The surface this binder covers is a mostly helical patch on a bacterial SCP2 domain-containing protein. Methionine, leucine and phenylalanine side chains make it largely hydrophobic, with a threonine, a glutamine, a lysine and a histidine adding polar groups. The binder is a 92-residue miniprotein that meets the patch with three helices. Every structure and effect described here is computed, and nothing comes from a binding experiment.

The target sequence: MARSVQQILEDVKGRGFDARLQHIKASYRFDIEGAGAYRIEVDHGRLTVREDAGPAECVIACSAQELVRIVEGAQNMLTAFMQGRVRIEGDLALAKLFHGLHARPQEGARA

The starting binder: DEEDEEIEDELWERAYRVLELRRRFRRLASEAHSRTAREHAREFYRLFAQLLKVLHEPDLPKKLRKFKKIERELREVLRKLEASFARERAAQ

In silico complex, binder last:
């Protein structure tokens, strides 16, 4: 079963830290249709989440289902972006970073 | 693996610029009234659809080569559309 957007947000809050992001300081805003605007800040691996529609370095807008599919690796984000199902404003490098965190999650785990 | 990341970086940058190109194209195409301009508009849409199919190519170097080829064709078609509008404006 796929997680809901709310479960994904709670998972980010519960983690609080992601070692892959230890060299990153960034602000994201996710405008999620039907669920609202959520701000996720990365500060040298530390992750915070709050509902906030203020400006951010990278704004990603899409449906709740599209976000879930991207986070779970079932949808390539660049493809969704080119098709207009995801809108991206601001720092494109941060969008690429978000994509890379969820694309092909088992790559390299295989020998 | 660093090579793969460089290719992905380039694909994202090119995709962003192609979407800017598409935005400019859509503005011009909405004003296309001549048969020639409409033919260029149809060609642009067909090429863009082909570009979307390229995104499913699993081999990253091959994907980038195909993307670049179609991107060049899109720019040429846009140039042709722009030229047709310059002629129309001069006739006003």
């Amino acid at each position: 079963m796929a997680r809901s957007v709310q479960q994904i947000l709670e998972d980010v809050k519960g983690r609080g830290f992601d070692a892959r992001l230890q060299h990153i300081k960034a602000s994201y805003r996710f405008d999620i249709e039907g669920a609202g605007a959520y701000r996720i800040e990365v500060d040298h691996g530390r992750l915070t989440v709050r509902e906030d529609a203020g400006p951010a370095e990278c704004v990603i807008a899409c449906s709740a289902q599209e976000l879930v599919r991207i986070v779970e690796g079932a949808q390539n984000m660049l493809t969704a972006f080119m098709q207009g199902r995801v809108r991206i404003e601001g720092d494109l490098a941060l969008a690429k970073l978000f994509h890379g965190l969820h694309a092909r999650p088992q790559e390299g785990a295989r020998a | 693996d660093e090579e793969d990341e460089e290719i992905e970086d380039e694909l994202w940058e090119r995709a962003y610029r192609v979407l800017e190109l598409r935005r400019r194209f859509r503005r011009l195409a909405s004003e296309a009234h001549s048969r020639t301009a409409r033919e260029h508009a149809r060609e642009f849409y067909r090429l863009f659809a082909q570009l979307l199919k390229v995104l499913h190519e699993p081999d990253l170097p091959k994907k980038l080569r195909k993307f670049k080829k179609i991107e060049r064709e899109l720019r040429e078609v846009l140039r042709k559309l722009e030229a047709s509008f310059a002629r129309e404006r001069a006739a006003q």

Each mutant is built on the template, meaning the best design so far, and compared with it. Mutations are always in the binder.

We begin in helix 1 with E8→D/Y16→A/L19→A. In the starting design, E8 grazes the target's H99, Y16 rests on its L92, and L19 lies against its F81 and M82. Predicted affinity rises sharply, and this mutant becomes the template. D8 brushes the target's K96, and both new alanines meet F81, as does the binder's A15. Binder E5 gains a backbone hydrogen bond to K96, and binder R22 bonds to the backbone of target Q83. A few contacts are lost, but removing bulk may let the helix settle closer over F81.

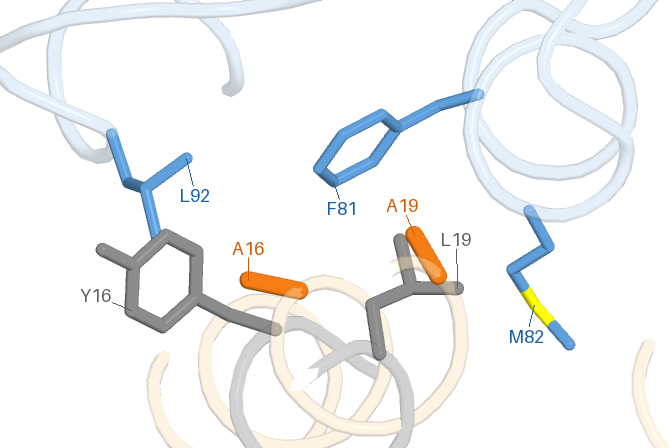
Y16→A and L19→A beside target F81, M82 and L92, with old side chains in gray, new ones in orange and target residues in blue. These views use one predicted model apiece and draw its polar contacts as dashes; the text follows the consensus of the predictions, so the two can differ.

Next is E5→Q/D8→Y/A15→L. E5 holds the target's K96 by a salt bridge and a backbone hydrogen bond, D8 skims that lysine, and A15 sits against target L78, F81 and M82. The combination probably impairs binding severely. No reliable complex is predicted, so there are no new contacts to read. Losing two negative charges near K96 could hurt, as could forcing leucine into an alanine's space.

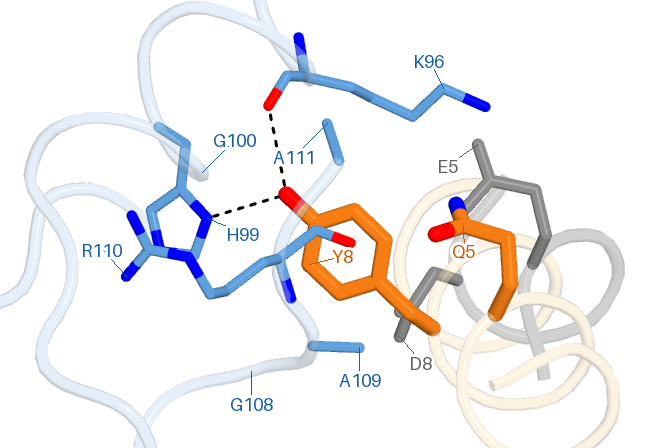
D8→Y and E5→Q with target K96, H99, G100 and the stretch from G108 to A111.

A15→E/A19→L changes two alanines that face the target's F81, with A15 also touching L78 and M82. In the prediction, the pair appears highly detrimental to binding. The binder again has no dependable placement. Glutamate would bring a charge into hydrophobic surroundings, and leucine restores bulk removed earlier, so either could be responsible.

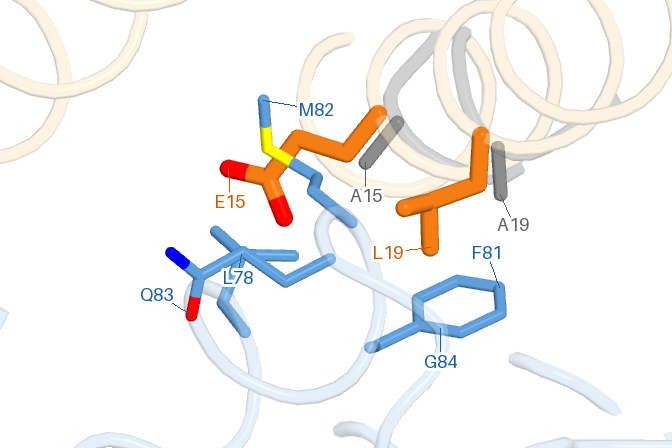
A15→E and A19→L laid onto the template's pose, near target L78 and F81 through G84.

L52→F/F67→R moves to helices 2 and 3, where L52 leans on the target's M82 and Q83, and F67 touches M82. Assuming the binder acquires both, the complex is expected to be much less stable. F52 keeps the leucine's partners and adds T79, R67 still reaches M82, and binder V18 also meets M82. The contacts alone do not explain the drop, though arginine is a poor chemical substitute for phenylalanine beside a methionine.

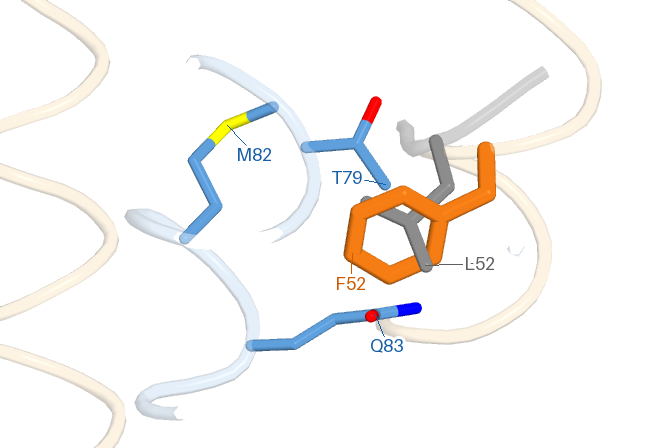
L52→F next to target T79, M82 and Q83.

E5→D/L52→Y shortens the acid paired with the target's K96 and puts a different ring in place of the leucine on M82 and Q83. What happens to predicted binding is that it goes down steeply. D5 keeps the backbone hydrogen bond but loses the salt bridge, perhaps for lack of reach. Y52 touches T79 and hydrogen-bonds to Q83 while giving up M82. The new bond does not appear to make up for these losses.

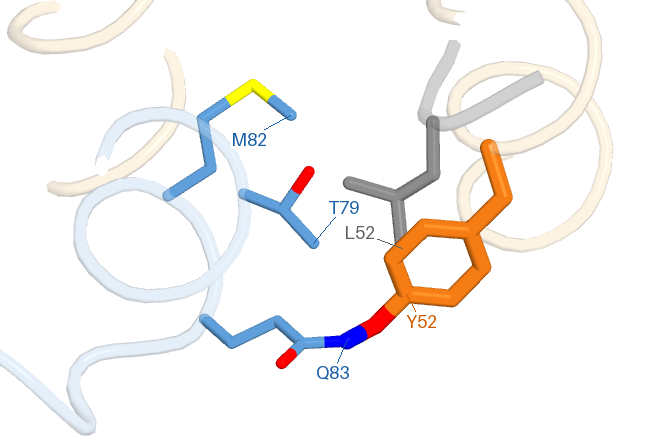
L52→Y alongside target T79, M82 and Q83.

In D8→Y/W12→T, the aspartate has only a light touch on the target's K96, while the tryptophan spans L78, F81, A95, K96 and H99. The change greatly weakens modelled binding to the target. Y8 finds H99, but T12 only grazes its hydrophobic neighbors. The binder also loses the E5 backbone bond and the D9 salt bridge to K96. Threonine is probably too small to fill the space of an indole ring.

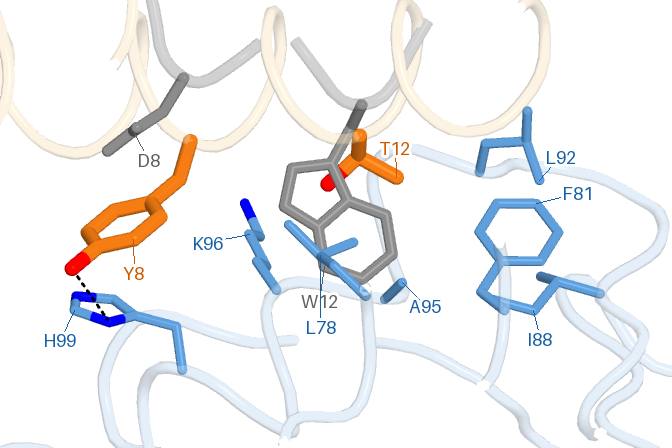
W12→T and D8→Y among target L78, F81, I88, L92, A95, K96 and H99.

R22→N/F48→Y alters the arginine bonded to the backbone of target Q83 and the phenylalanine resting on M82 and Q83. Computed affinity falls far below the template's. N22 makes no lasting contact, although Y48 stays on M82 and hydrogen-bonds to its backbone. Farther off, binder W12 loses F81 and binder A15 loses L78. Asparagine seems too short to do the arginine's job, and the fit of helix 1 may suffer with it.

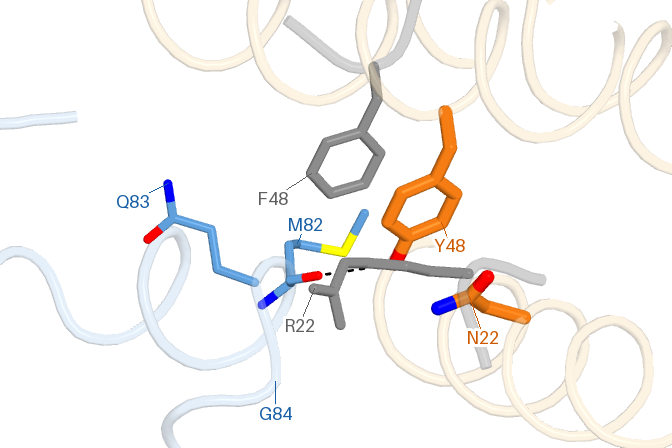
F48→Y and R22→N around target M82, Q83 and G84.

D9→W/W12→E/H56→V replaces a salt-bridge partner of target K96, the tryptophan lying between L78, F81 and H99, and a histidine with no regular target contact. It probably impairs binding badly. The prediction offers no trustworthy arrangement of the two proteins. A carboxylate would be poorly accommodated in the tryptophan's largely nonpolar site, and a new tryptophan one turn away does not rescue the design.

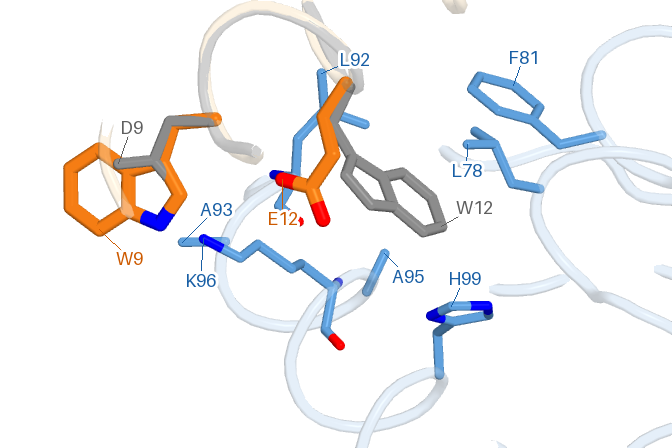
W12→E and D9→W overlaid on the template's pose, with target L78, F81, L92, A93, A95, K96 and H99.

In L11→I/A15→G/S30→A, only A15 starts out in steady contact, sitting against the target's L78, F81 and M82. The set appears beneficial to predicted binding, and all three mutations pass into the template. I11 now brushes L78, G15 lightly touches the alanine's former partners, and A30 stays off the target. The contacts give no clear explanation. Glycine usually costs a helix some stability, but here it may ease a tight fit, which would agree with the poor showing of the leucine and glutamate mutants.

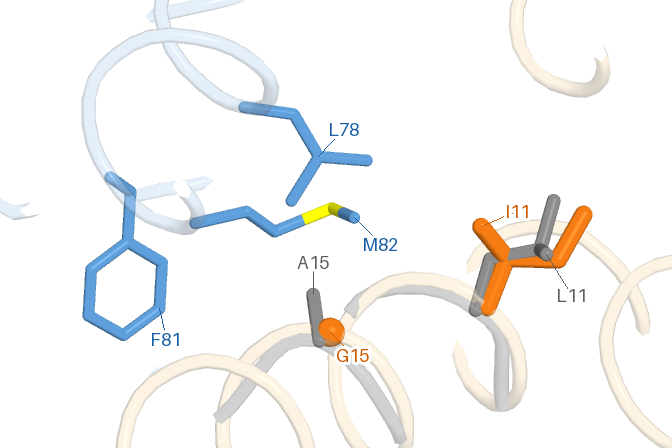
A15→G and L11→I facing target L78, F81 and M82.

L55→A/H56→M changes neighbors in helix 2. L55 lies on the target's L78 and T79, while H56 has no consistent partner. With both mutations, the complex is predicted to be more stable, and this becomes the template. A55 makes only glancing contacts, but M56 reaches the target's loop residues N76, A109 and A111, and binder L52 gains T79. W12 loses its contact with target A95. The smaller residue may let the helix sit closer while the flexible methionine extends the interface.

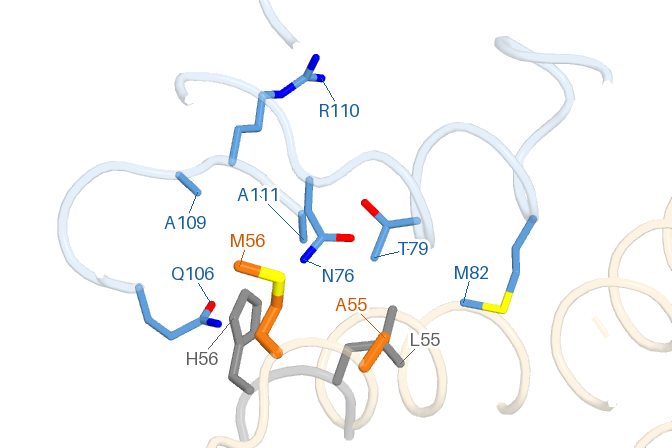
H56→M and L55→A with target N76, T79, M82, Q106 and A109 through A111.

D8→Y/R22→K swaps the aspartate, now resting against the target's K96, and the arginine bonded to the backbone of Q83. Binding goes down substantially in the prediction. Y8 still touches K96, but K22 merely skims M82 and Q83 without the hydrogen bond. Binder E5 loses its backbone bond, and M56 leaves target A109 and A111. Positive charge alone seems insufficient at position 22, although tyrosine at position 8 has accompanied large drops before and may share the blame.

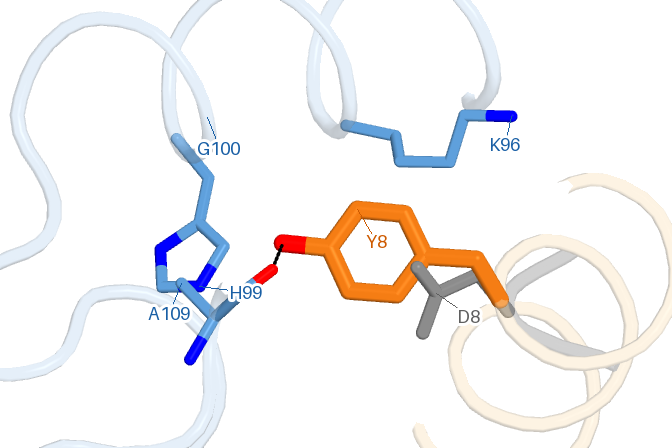
D8→Y near target K96, H99, G100 and A109.

L52→Y/A55→L/M56→N reworks helix 2, where L52 touches the target's T79 and Q83, A55 grazes the area around L78, and M56 reaches the loops. This is predicted to weaken binding considerably. Y52 keeps only T79, L55 meets T79 and M82, and N56 has no steady partner. Binder E5 also loses its salt bridge to K96. Added bulk at 52 and 55 may prop the helix away from the target.

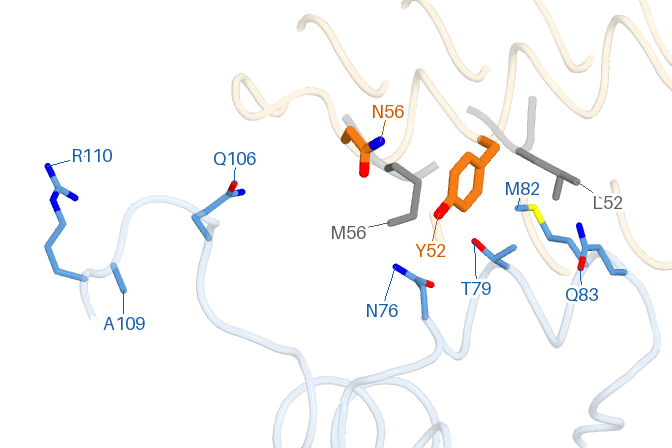
L52→Y and M56→N beside target N76, T79, M82, Q83, Q106, A109 and R110.

A19→I/A55→N enlarges two alanines, one on the target's F81 and the other lightly touching N76, L78, T79 and M82. Predicted affinity decreases relative to the template, though less drastically than in the previous mutant. I19 adds M82, and N55 rests on L78 and hydrogen-bonds to T79. Meanwhile, binder F48 loses Q83 and M56 loses A109. Larger side chains at these sites seem to buy local contacts at the expense of the wider fit.

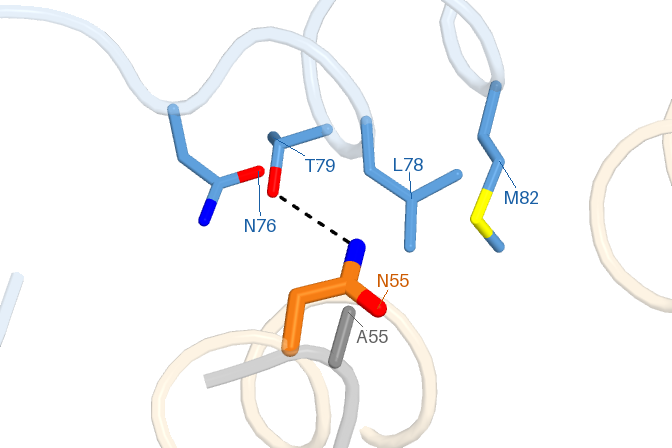
A55→N amid target N76, L78, T79 and M82.

W12→D/V18→F/L52→Y touches much of the interface. W12 covers the target's M77, L78, F81, K96 and H99, V18 meets M82, and L52 lies on T79 and Q83. The trio probably does heavy damage to binding. No convincing bound structure emerges. A small acid in the tryptophan's site is a likely cause, but either new ring could also crowd the interface.

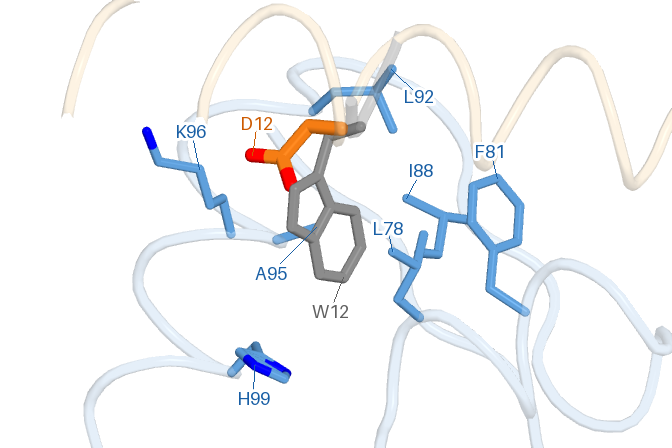
W12→D placed on the template's pose, among target L78, F81, I88, L92, A95, K96 and H99.

A32→V/H40→F/M56→Y changes two residues that stay clear of the target, along with the methionine on N76, A109 and A111. It appears inconsequential for predicted binding, and the template is kept. V32 and F40 remain off the interface, while Y56 retains only N76. This suggests that position 56 has some freedom and that the contacts with the two target alanines are dispensable.

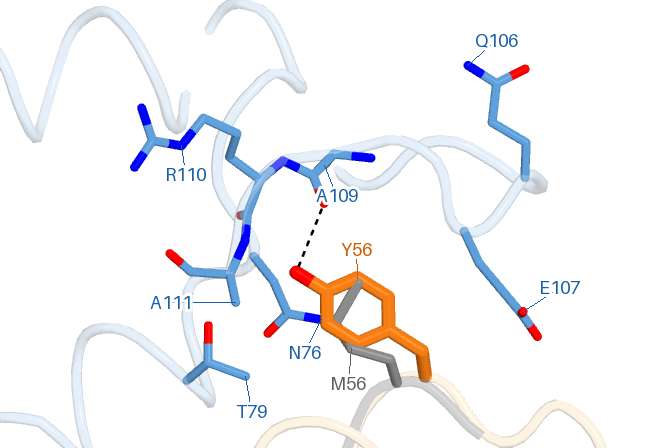
M56→Y with target N76, T79, Q106, E107 and A109 through A111.

W12→Y/L51→P/L52→I replaces the tryptophan spread from the target's M77 to H99, a leucine on M82, and the leucine on T79 and Q83. If the binder takes on all three, the complex is expected to be far less stable. Its geometry cannot be predicted with confidence. Proline within helix 2 would disrupt backbone hydrogen bonding, so this mutant says little about whether tyrosine alone could stand in for tryptophan.

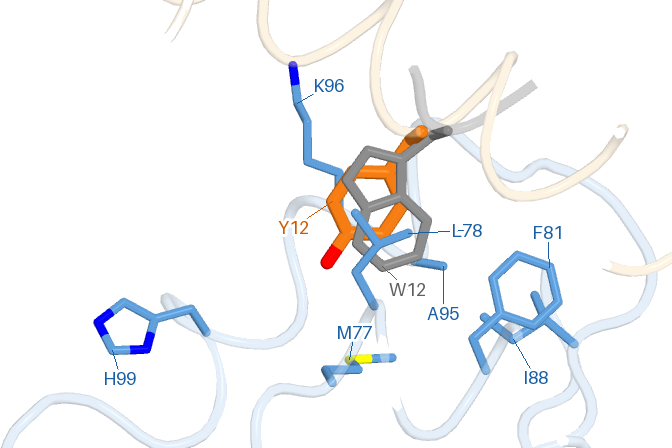
W12→Y set against target M77, L78, F81, I88, A95, K96 and H99.

The best design overall carries E8→D/L11→I/A15→G/Y16→A/L19→A/S30→A/L55→A/H56→M. It has a confidently modelled interface and is predicted to bind far better than the starting design.

Its sequence: DEEDEEIDDEIWERGARVAELRRRFRRLAAEAHSRTAREHAREFYRLFAQLLKVAMEPDLPKKLRKFKKIERELREVLRKLEASFARERAAQ

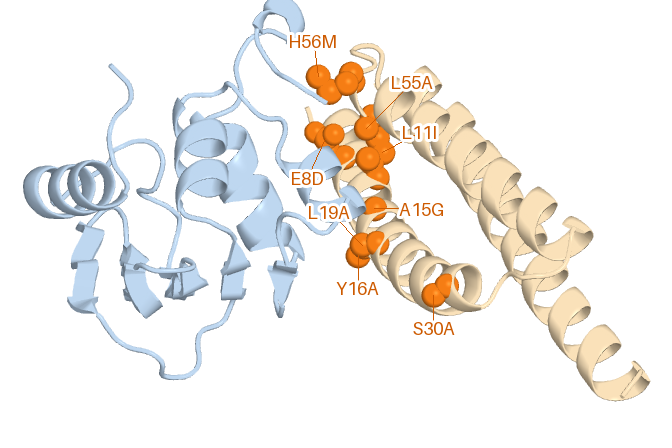
The whole final complex, with the target in pale blue, the binder in pale orange and side chains that differ from the start as orange spheres.

Because the mutations come in groups, the preference at any single position is an inference. The predictions favor a large aromatic side chain at binder position 12, where tryptophan covers the target's M77, L78, F81, K96 and H99. Near it, they favor small residues at 15, 16 and 19 over target F81, and another at 55 beside L78 and T79. Target M82 is best surrounded by nonpolar side chains, here the binder's V18, F48, L51 and F67, with leucine at 52 covering T79 and Q83.

At the edges, the predictions favor the acidic E5, D8 and D9 around target K96, and arginine at 22 to reach the backbone of Q83. Methionine or tyrosine at 56 can meet target N76. They argue against small or charged replacements for W12, rings at 8 or 52, proline in helix 2, and extra bulk at the small positions, even when it brings a new hydrogen bond.